The target was an IrrE N-terminal-like domain-containing protein from Bacteria, possibly one domain of a longer chain. The binder was a nanobody, a single antibody domain that reaches its target mainly through three loops, CDR1 to CDR3. All structures and binding outcomes here were computed from modelled interfaces; none was measured.

Target sequence: MGYYEKGIALELAKKFQTTNPFEIAEHLKIHVFYKNLHPSIMGFYKNYEGNQYICINENLNAQEQIITCSHELGHCLMHKDVNTPFLRTNTFLSVDKFERQANLFAVELLVPDENWHAYATELITINAISKHTGIPEDLLLLKYKKLSRFLV

Starting nanobody: QVQLVESGGGLVQTGGSLRLSCAASGRTDRIFTMGWFRQAPGKEREFVSSITSYGGSTFYANSVKGRFTISRDNAKNTVYLQMNSLKAEDTAVYYCAAIVRYNDRFSDPSYIDYWGQGTQVTVSS

The two are predicted to dock like this:
């Protein structure tokens, strides 16, 4: 259900008083850098000789950078030896467990429960929330799938 | 390409207020942080304030804390600097600045990706 990923995201946000994944990475001494990568690659994570690195494709827009950094931060925290690049795709509903967990961590970090309550009273659809926040609909749905099920 | 256009500068008396605007155009979706620098004659360009596009975090130079407020209108891709309790030492050309990637060194002008043309603020007694 995503409780593990959510717990980690909430703990970090409280500890460092921020939900900005770049600021969290800095506090954790994770090295973030930019590189010109193929357009299909958002970024990647690497653990090398005890140091953790996040590479972000320098061609991404600001929201894509935030999402990518959040996703790779999830790998830094939960998946020390993952070396699969984060690919530009049309869905965040991955069949790969580690990618799904990283996406769950990202959405829990970027959309805390308190923000959801505000959105539920002002914005009535996932599409409207996506347009307001800049977060893709299928990433939002990882967190709010349960609510969508009740509305069937 | 990002283009930045400042407005709202002018002449004001000590203790007065001004509101600067910086309108961004072009690839504004790439902008990670926007902010303001200023440069008095014969001095180096110095950081004044910044605001992030995601999260809306604000930062201020110590010399302006409590007097200046930065804000952002996302719909207009415009950043504002409300300057209150102006002093003679606030006289400078104010430059809008933007970066298109995370950089914790926004206060260093050498790390800025885009600059506006500047707008003059003159505070007289």
């Amino acid at each position: 259900m995503g409780y593990y990923e959510k717990g980690i995201a909430l703990e970090l946000a409280k500890k460092f008083q921020t939900t900005n994944p770049f600021e969290i990475a800095e506090h954790l001494k994770i090295h973030v850098f930019y590189k010109n990568l193929h357009p299909s690659i958002m970024g990647f994570y690497k653990n090398y000789e005890g140091n953790q690195y996040i590479c972000i494709n320098e061609n991404l827009n600001a929201q894509e950078q935030i999402i990518t950094c959040s996703h790779e931060l999830g790998h830094c925290l939960m998946h020390k030896d993952v070396n699969t690049p984060f690919l530009r795709t049309n869905t965040f509903l991955s069949v790969d467990k580690f990618e799904r967990q990283a996406n769950l961590f990202a959405v829990e970090l970027l959309v805390p429960d308190e923000n959801w309550h505000a959105y539920a009273t002002e914005l009535i659809t996932i599409n409207a929330i996506s347009k307001h926040t800049g977060i893709p609909e299928d990433l939002l749905l990882l967190k709010y799938k349960k609510l969508s099920r009740f509305l069937v | 390409q990002v283009q930045l256009v400042e407005s709202g500068g002018g002449l004001v008396q000590t203790g007065g207020s001004l509101r600067l605007s910086c309108a961004a155009s072009g690839r504004t979706d790439r902008i990670f942080t926007m902010g303001w620098f200023r440069q008095a004659p014969g001095k180096e360009r110095e950081f004044v304030s910044s605001i992030t596009s995601y999260g809306g975090s604000t930062f201020y130079a110590n010399s302006v804390k409590g007097r200046f407020t930065i804000s952002r209108d996302n719909a207009k891709n415009t950043v504002y600097l409300q300057m209150n309790s102006l002093k003679a030492e606030d006289t400078a050309v104010y430059y809008c600045a933007a970066i298109v990637r995370y950089n914790d060194r926004f206060s260093d002008p050498s790390y800025i990706d885009y600059w506006g043309q500047g707008t003059q603020v003159t505070v007289s007694s």

Residues are numbered sequentially along each chain, not by an antibody scheme. In the starting model, all three loops of the nanobody met a surface built from target helices (Phe22, Glu23 and Glu26; Ala62, Gln65 and Ile66; Leu110), a strand (Val32 to Tyr34) and nearby loops (Thr19, Asn20, Glu58, Asn61). From CDR1, Asp29 lay against Asn61 and paired backbone to backbone with Ala62, while Phe32 covered Phe22, Ala62, Gln65 and Ile66. From CDR2, Tyr54 rested on Ile66 and Leu110. From CDR3, Arg101 contacted Tyr34 and formed a salt bridge with Glu58, and Tyr102 sat on Phe22 and hydrogen-bonded to Glu26. Each mutant below was compared with the template, meaning the best design up to that point.

### Mutant 1: Ile99 and Asp104

Two CDR3 swaps were made: threonine in place of Ile99, which had no steady target contact, and lysine in place of Asp104, which lay against the target's Glu26 with the same negative charge. Predicted binding was improved, and this mutant became the template. Thr99 still touched nothing steadily, whereas Lys104 stayed beside Glu26. Replacing a like charge with an opposite one probably helped, although the two swaps were not tested apart.

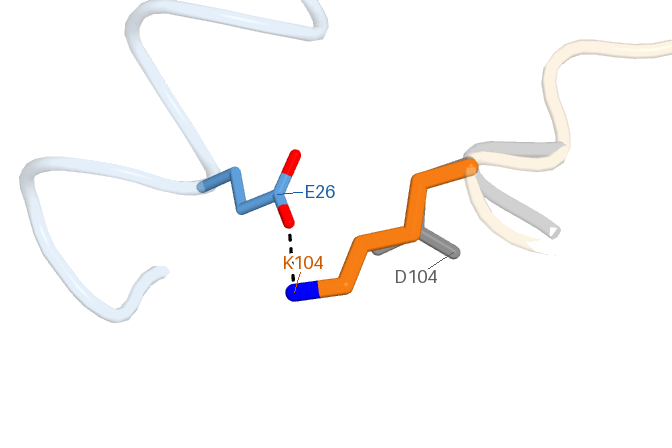
Lysine (orange) in place of Asp104 (gray), shown with the target's Glu26 (blue). The close-ups each come from a single predicted structure, whose polar contacts are dashed; some don't hold up in repeat predictions, and the text doesn't count them.

### Mutant 2: Tyr102 and Lys104

Histidine was placed at Tyr102 and arginine at Lys104. Tyr102 had packed against Phe22, hydrogen-bonded to Glu26 and made a backbone hydrogen bond to Tyr34; Lys104 had rested on Glu26. Predicted binding was severely reduced, and the template was kept. The model no longer settled on a placement, so no new contacts could be read. Because arginine preserves the positive charge at 104, the smaller, more polar ring at 102 is the likelier cause, but this remains an inference.

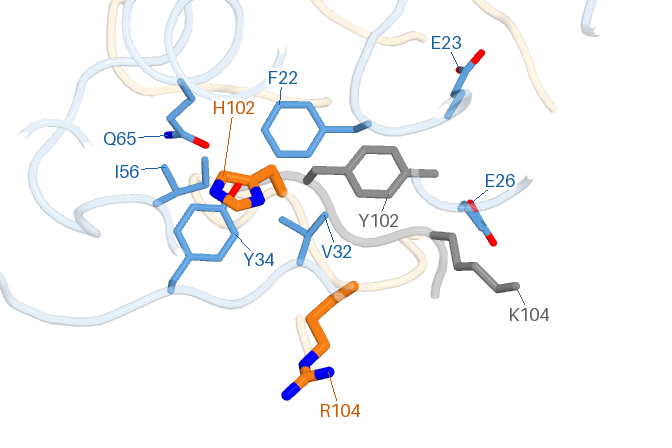
Histidine in place of Tyr102 and arginine in place of Lys104, near the target's Phe22, Glu26 and Tyr34.

### Mutant 3: Asp29 and Lys104

Glutamate replaced Asp29, the CDR1 residue that touched Asn61 and paired through its backbone with Ala62. Threonine replaced Lys104, the neighbor of Glu26. Predicted binding was essentially unchanged, so the template stayed in place. Glu29 reproduced both contacts of Asp29, Thr104 still lay against Glu26, and Tyr102 additionally reached Glu23. Glutamate keeps the negative charge of aspartate, which may be why position 29 tolerated it.

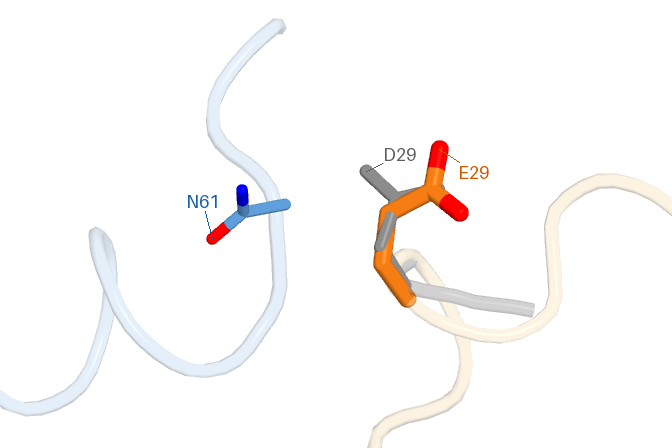
Glutamate in place of Asp29, beside the target's Asn61.

### Mutant 4: Arg101 and Lys104

Glycine took the place of Arg101, which had packed on Tyr34 and bridged to Glu58, and aspartate returned at position 104 in place of the lysine beside Glu26. The pair was expected to reduce affinity greatly, and the template was retained. No reliable interface remained to inspect. Since the starting design had carried Asp104 without such a collapse, the loss points toward Gly101, which has no side chain to meet Tyr34 or Glu58.

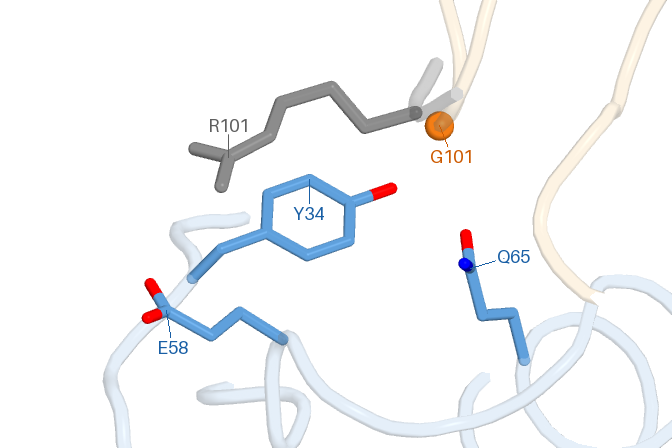
Glycine in place of Arg101, with the target's Tyr34, Glu58 and Gln65.

### Mutant 5: Asp29 and Arg101

Serine was introduced at Asp29, with its Asn61 and Ala62 contacts, and tyrosine at Arg101, with its Tyr34 packing and Glu58 salt bridge. Predicted binding was again strongly reduced; the template did not change. The modelled position of the binder became too uncertain to assign contacts. Both swaps removed a charge, and tyrosine cannot form a salt bridge with Glu58, but the blame cannot be divided between them.

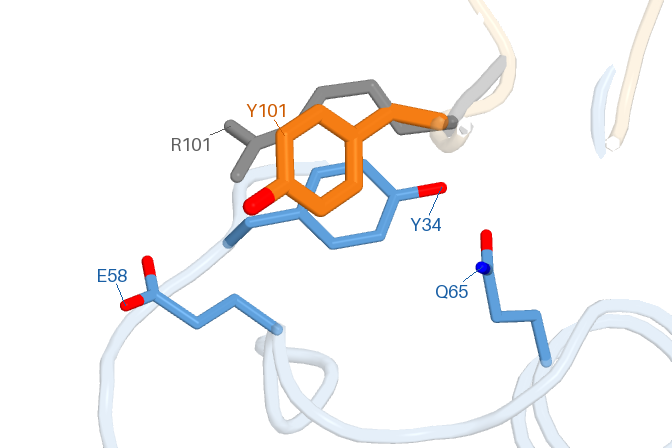
Tyrosine in place of Arg101, with the target's Tyr34, Glu58 and Gln65.

### Mutant 6: Arg101 and Tyr102

Lysine replaced Arg101, the partner of Tyr34 and Glu58, while arginine replaced Tyr102, which had contacted Phe22, Glu26 and Tyr34. This mutant was expected to reduce affinity, though less drastically than the one before it, and the template was kept. The binder shifted. Arg102 packed on Phe22 and Tyr34, hydrogen-bonded to Tyr34 and Gln65, and made a backbone hydrogen bond to Asn20. Asn103 gained contacts with Phe22 and Glu23, and the backbone of Gly55 paired with that of the target's Thr133. In exchange, Lys101 lost its steady contacts, as did Lys104 with Glu26; the hydrogen bonds from Tyr54 to Thr19 and from the backbone of Val100 to Gln65 also disappeared. The new contacts probably did not repay those losses.

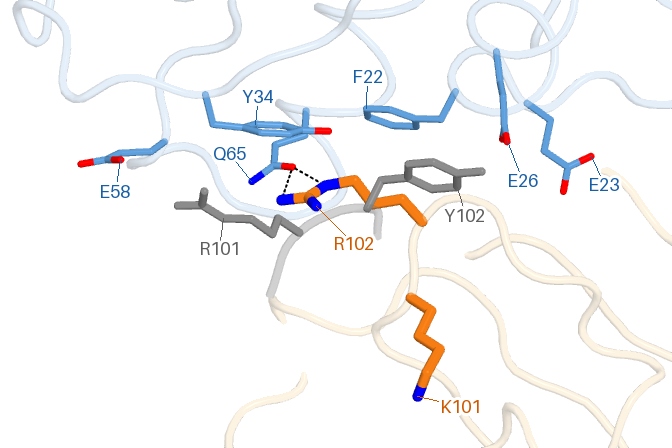
Lysine in place of Arg101 and arginine in place of Tyr102, near the target's Phe22, Glu26, Tyr34 and Glu58.

### Mutant 7: Asp29 and Tyr54

Serine was placed at Asp29, next to Asn61 and Ala62, and phenylalanine at Tyr54, the CDR2 residue that hydrogen-bonded to Thr19 and packed on Asn20, Ile66 and Leu110. Predicted binding was sharply reduced, leaving the template as it was. The model offered no dependable arrangement. Phenylalanine keeps the aromatic ring but lacks the hydroxyl, so losing the Thr19 hydrogen bond may have contributed; Ser29 is an equally open explanation.

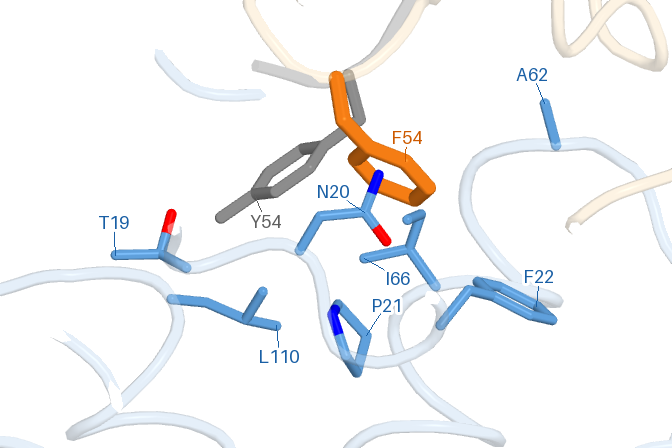
Phenylalanine in place of Tyr54, near the target's Thr19, Asn20, Ile66 and Leu110.

### Mutant 8: Asp29 and Arg30

In CDR1, threonine replaced Asp29, with its contacts to Asn61 and Ala62, and phenylalanine replaced Arg30, which made only glancing contact with Glu58, Asn61 and Ala62. Predicted binding was greatly reduced and the template stood. The interface was not resolved well enough to describe. Each swap exchanged a charged side chain for an uncharged one, a plausible source of trouble in this polar region, but their effects could not be separated.

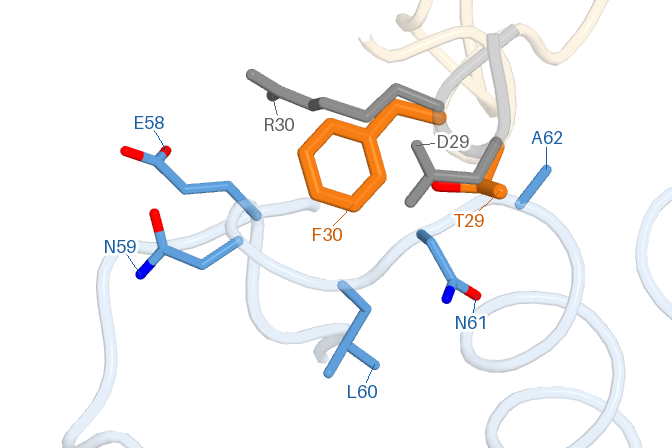
Threonine in place of Asp29 and phenylalanine in place of Arg30, near the target's Glu58, Asn61 and Ala62.

### Mutant 9: Arg30 and Tyr102

Isoleucine replaced Arg30, at the fringe of Glu58, Asn61 and Ala62, and lysine replaced Tyr102, the residue on Phe22 that also bonded to Glu26 and Tyr34. The mutant was expected to reduce affinity heavily; the template was retained. Again, the prediction gave no trustworthy contacts. Lysine's charge could suit Glu26, but it has no aromatic ring to set against Phe22, which may matter more. Ile30 could also have contributed.

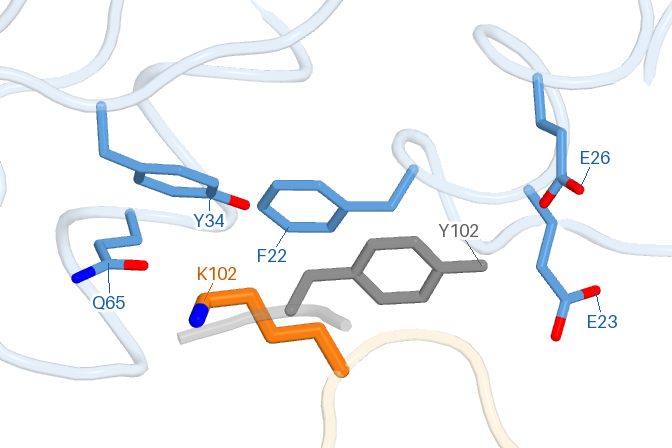
Lysine in place of Tyr102, with the target's Phe22, Glu26 and Tyr34.

### Mutant 10: Ser57

A single swap put alanine in place of Ser57, a CDR2 residue hydrogen-bonded to the target's Glu23. Predicted binding was reduced, and the template remained. Ala57 had no steady target contact. With only one residue changed, the effect belongs to this swap, and the likely reason is simple: alanine lacks the hydroxyl needed for that hydrogen bond.

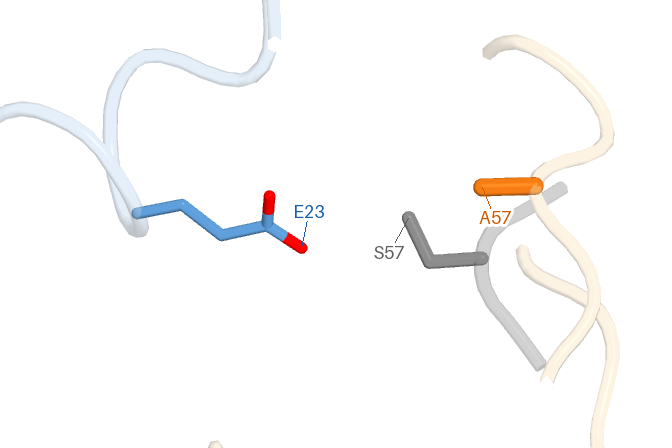
Alanine in place of Ser57, beside the target's Glu23.

### Mutant 11: Ser57

Histidine was then placed at Ser57, with the same Glu23 hydrogen bond at stake. This swap too was expected to reduce affinity, so the template carried on. His57 only grazed Thr18 and Asn20, and nearby Tyr54 lost its hydrogen bond to Thr19 and its packing on Asn20. The larger side chain probably disturbed its surroundings as well as giving up the bond to Glu23.

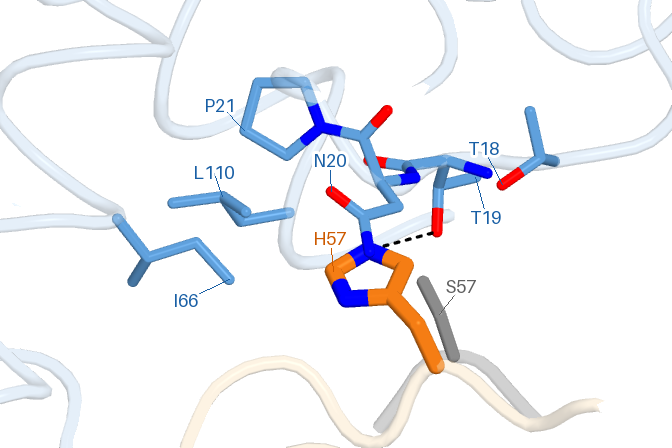
Histidine in place of Ser57, near the target's Thr18, Thr19 and Asn20.

### Mutant 12: Arg101

Lysine alone replaced Arg101, which packed on Tyr34 and formed the salt bridge with Glu58. Predicted binding was improved, and the mutant became the new template. Lys101 kept both contacts, and Tyr54 gained packing on Thr19. The retained positive charge probably explains why the swap was tolerated; the contacts do not clearly show why it was better. The result also suggests that Arg102, rather than Lys101, was the main problem in the earlier mutant that combined them.

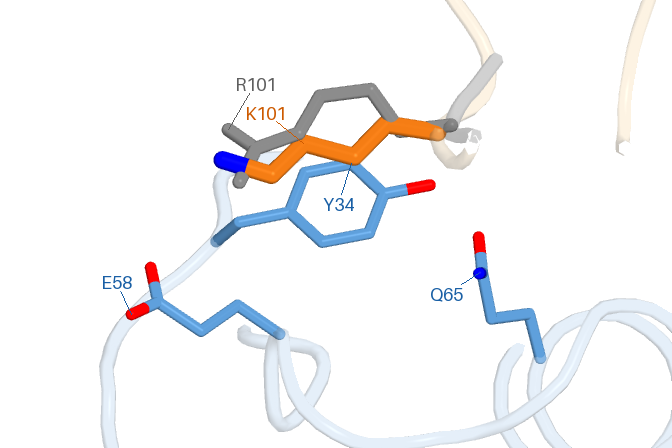
Lysine in place of Arg101, with the target's Tyr34, Glu58 and Gln65.

### Mutant 13: Arg30 and Tyr102

Isoleucine was placed at Arg30, whose side chain now hydrogen-bonded to the backbone of Asn59, and valine at Tyr102, still in contact with Phe22, Glu26 and Tyr34. Predicted binding was markedly reduced, and the template was unchanged. No settled interface emerged. Valine is small and has neither an aromatic ring nor a hydroxyl, so it probably could not replace tyrosine; Ile30 also lacked the means to form Arg30's side-chain hydrogen bond.

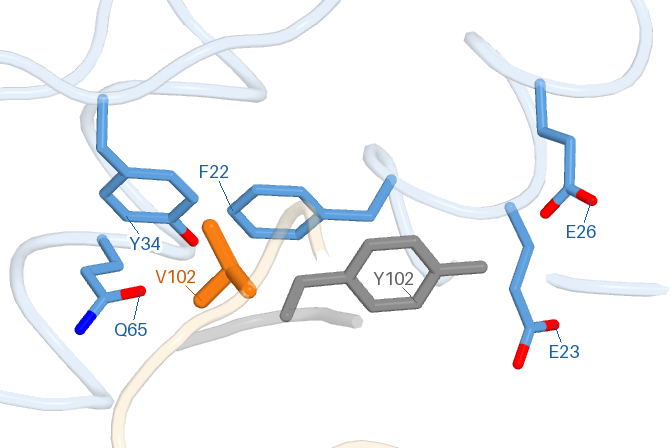
Valine in place of Tyr102, with the target's Phe22, Glu26 and Tyr34.

### Mutant 14: Phe32 and Gly55

Threonine replaced Phe32, which had covered Phe22, Ala62, Gln65 and Ile66, and lysine replaced Gly55, which had no steady contact. The combination was expected to enhance affinity and became the template. The binder shifted: Thr32 touched only Ala62, while Tyr102 gained Ala62 and Gln65. Lys55 hydrogen-bonded to Thr19, and Tyr54 added a side-chain hydrogen bond to the Thr19 backbone. Contacts from Ser57 to Glu23, and from Tyr102 and Lys104 to Glu26, were lost. The smaller Thr32 may have left room for Tyr102, but the contribution of each swap is unknown.

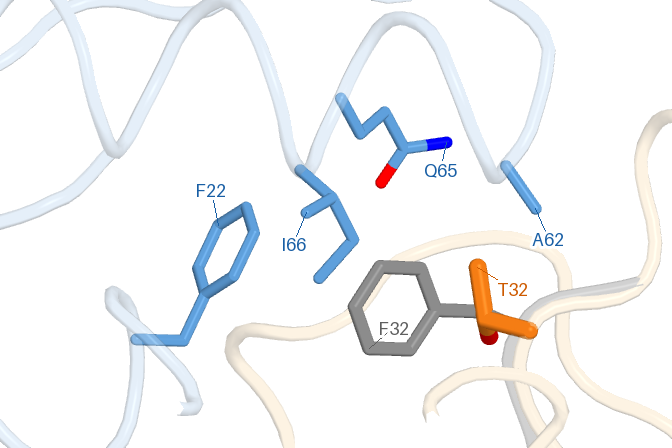
Threonine in place of Phe32, with the target's Phe22, Ala62, Gln65 and Ile66.

### Mutant 15: Asp29 and Lys101

Serine replaced Asp29, still joined to Asn61 and Ala62, and phenylalanine replaced Lys101, which packed on Tyr34. Predicted binding was drastically reduced, and the template was kept. No contacts could be assigned with confidence. Phenylalanine offers an aromatic surface but no positive charge near Glu58, a possible weakness; Ser29 may share responsibility.

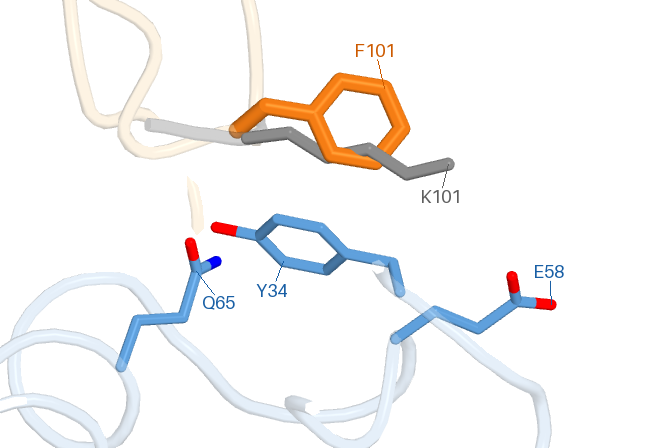
Phenylalanine in place of Lys101, with the target's Tyr34, Glu58 and Gln65.

### The final design

The best design was the mutant carrying Thr32 and Lys55, together with the earlier Thr99, Lys101 and Lys104. Its predicted binding was much stronger than that of the starting nanobody, with a confidently modelled interface.

Final nanobody: QVQLVESGGGLVQTGGSLRLSCAASGRTDRITTMGWFRQAPGKEREFVSSITSYKGSTFYANSVKGRFTISRDNAKNTVYLQMNSLKAEDTAVYYCAATVKYNKRFSDPSYIDYWGQGTQVTVSS

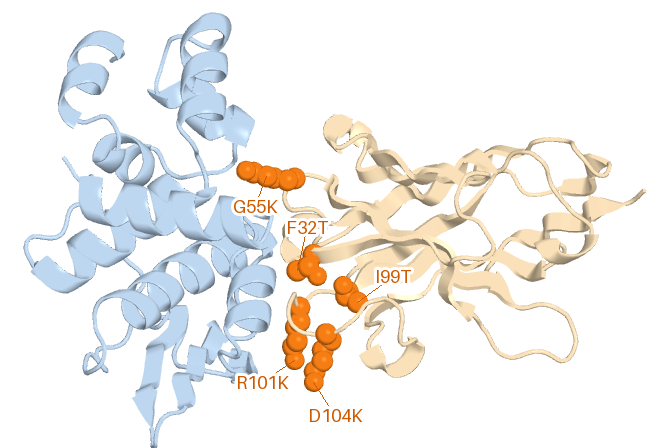
The whole final complex, with the target in pale blue, the nanobody in pale orange and the side chains that differ from the start as orange spheres.

### What this target wants from a binder

The predictions favored an acidic residue at position 29, beside Asn61 and Ala62: glutamate matched aspartate, while serine and threonine appeared only in pairs that lost ground. They favored tyrosine at 102, where its ring met Phe22 and later Ala62, Gln65 and Ile66; histidine, arginine, lysine and valine all accompanied losses. At 101, a positive side chain near Tyr34 and Glu58 was preferred, with lysine better than arginine; glycine, tyrosine and phenylalanine fared badly, always alongside another swap.

Tyr54 served Thr19, Asn20, Ile66 and Leu110 with both ring and hydroxyl, and is best kept. Lys55 beside Thr19 and a small Thr32 beside Ala62 were favored as a pair. Unaltered throughout, Val100 made a backbone hydrogen bond to Gln65, and Asn103 finally bonded through its side chain to the backbone of Val32.

Some lessons are less firm. Ser57 outperformed alanine and histidine while it bonded to Glu23, but the final design did without that bond. Near Glu26, lysine seemed preferable to aspartate at 104, though threonine also served. Replacing Arg30 with a hydrophobic residue is a risk, never tested alone. Overall, the predictions advise against removing charge near Glu58 and Asn61, or the aromatic ring over Phe22.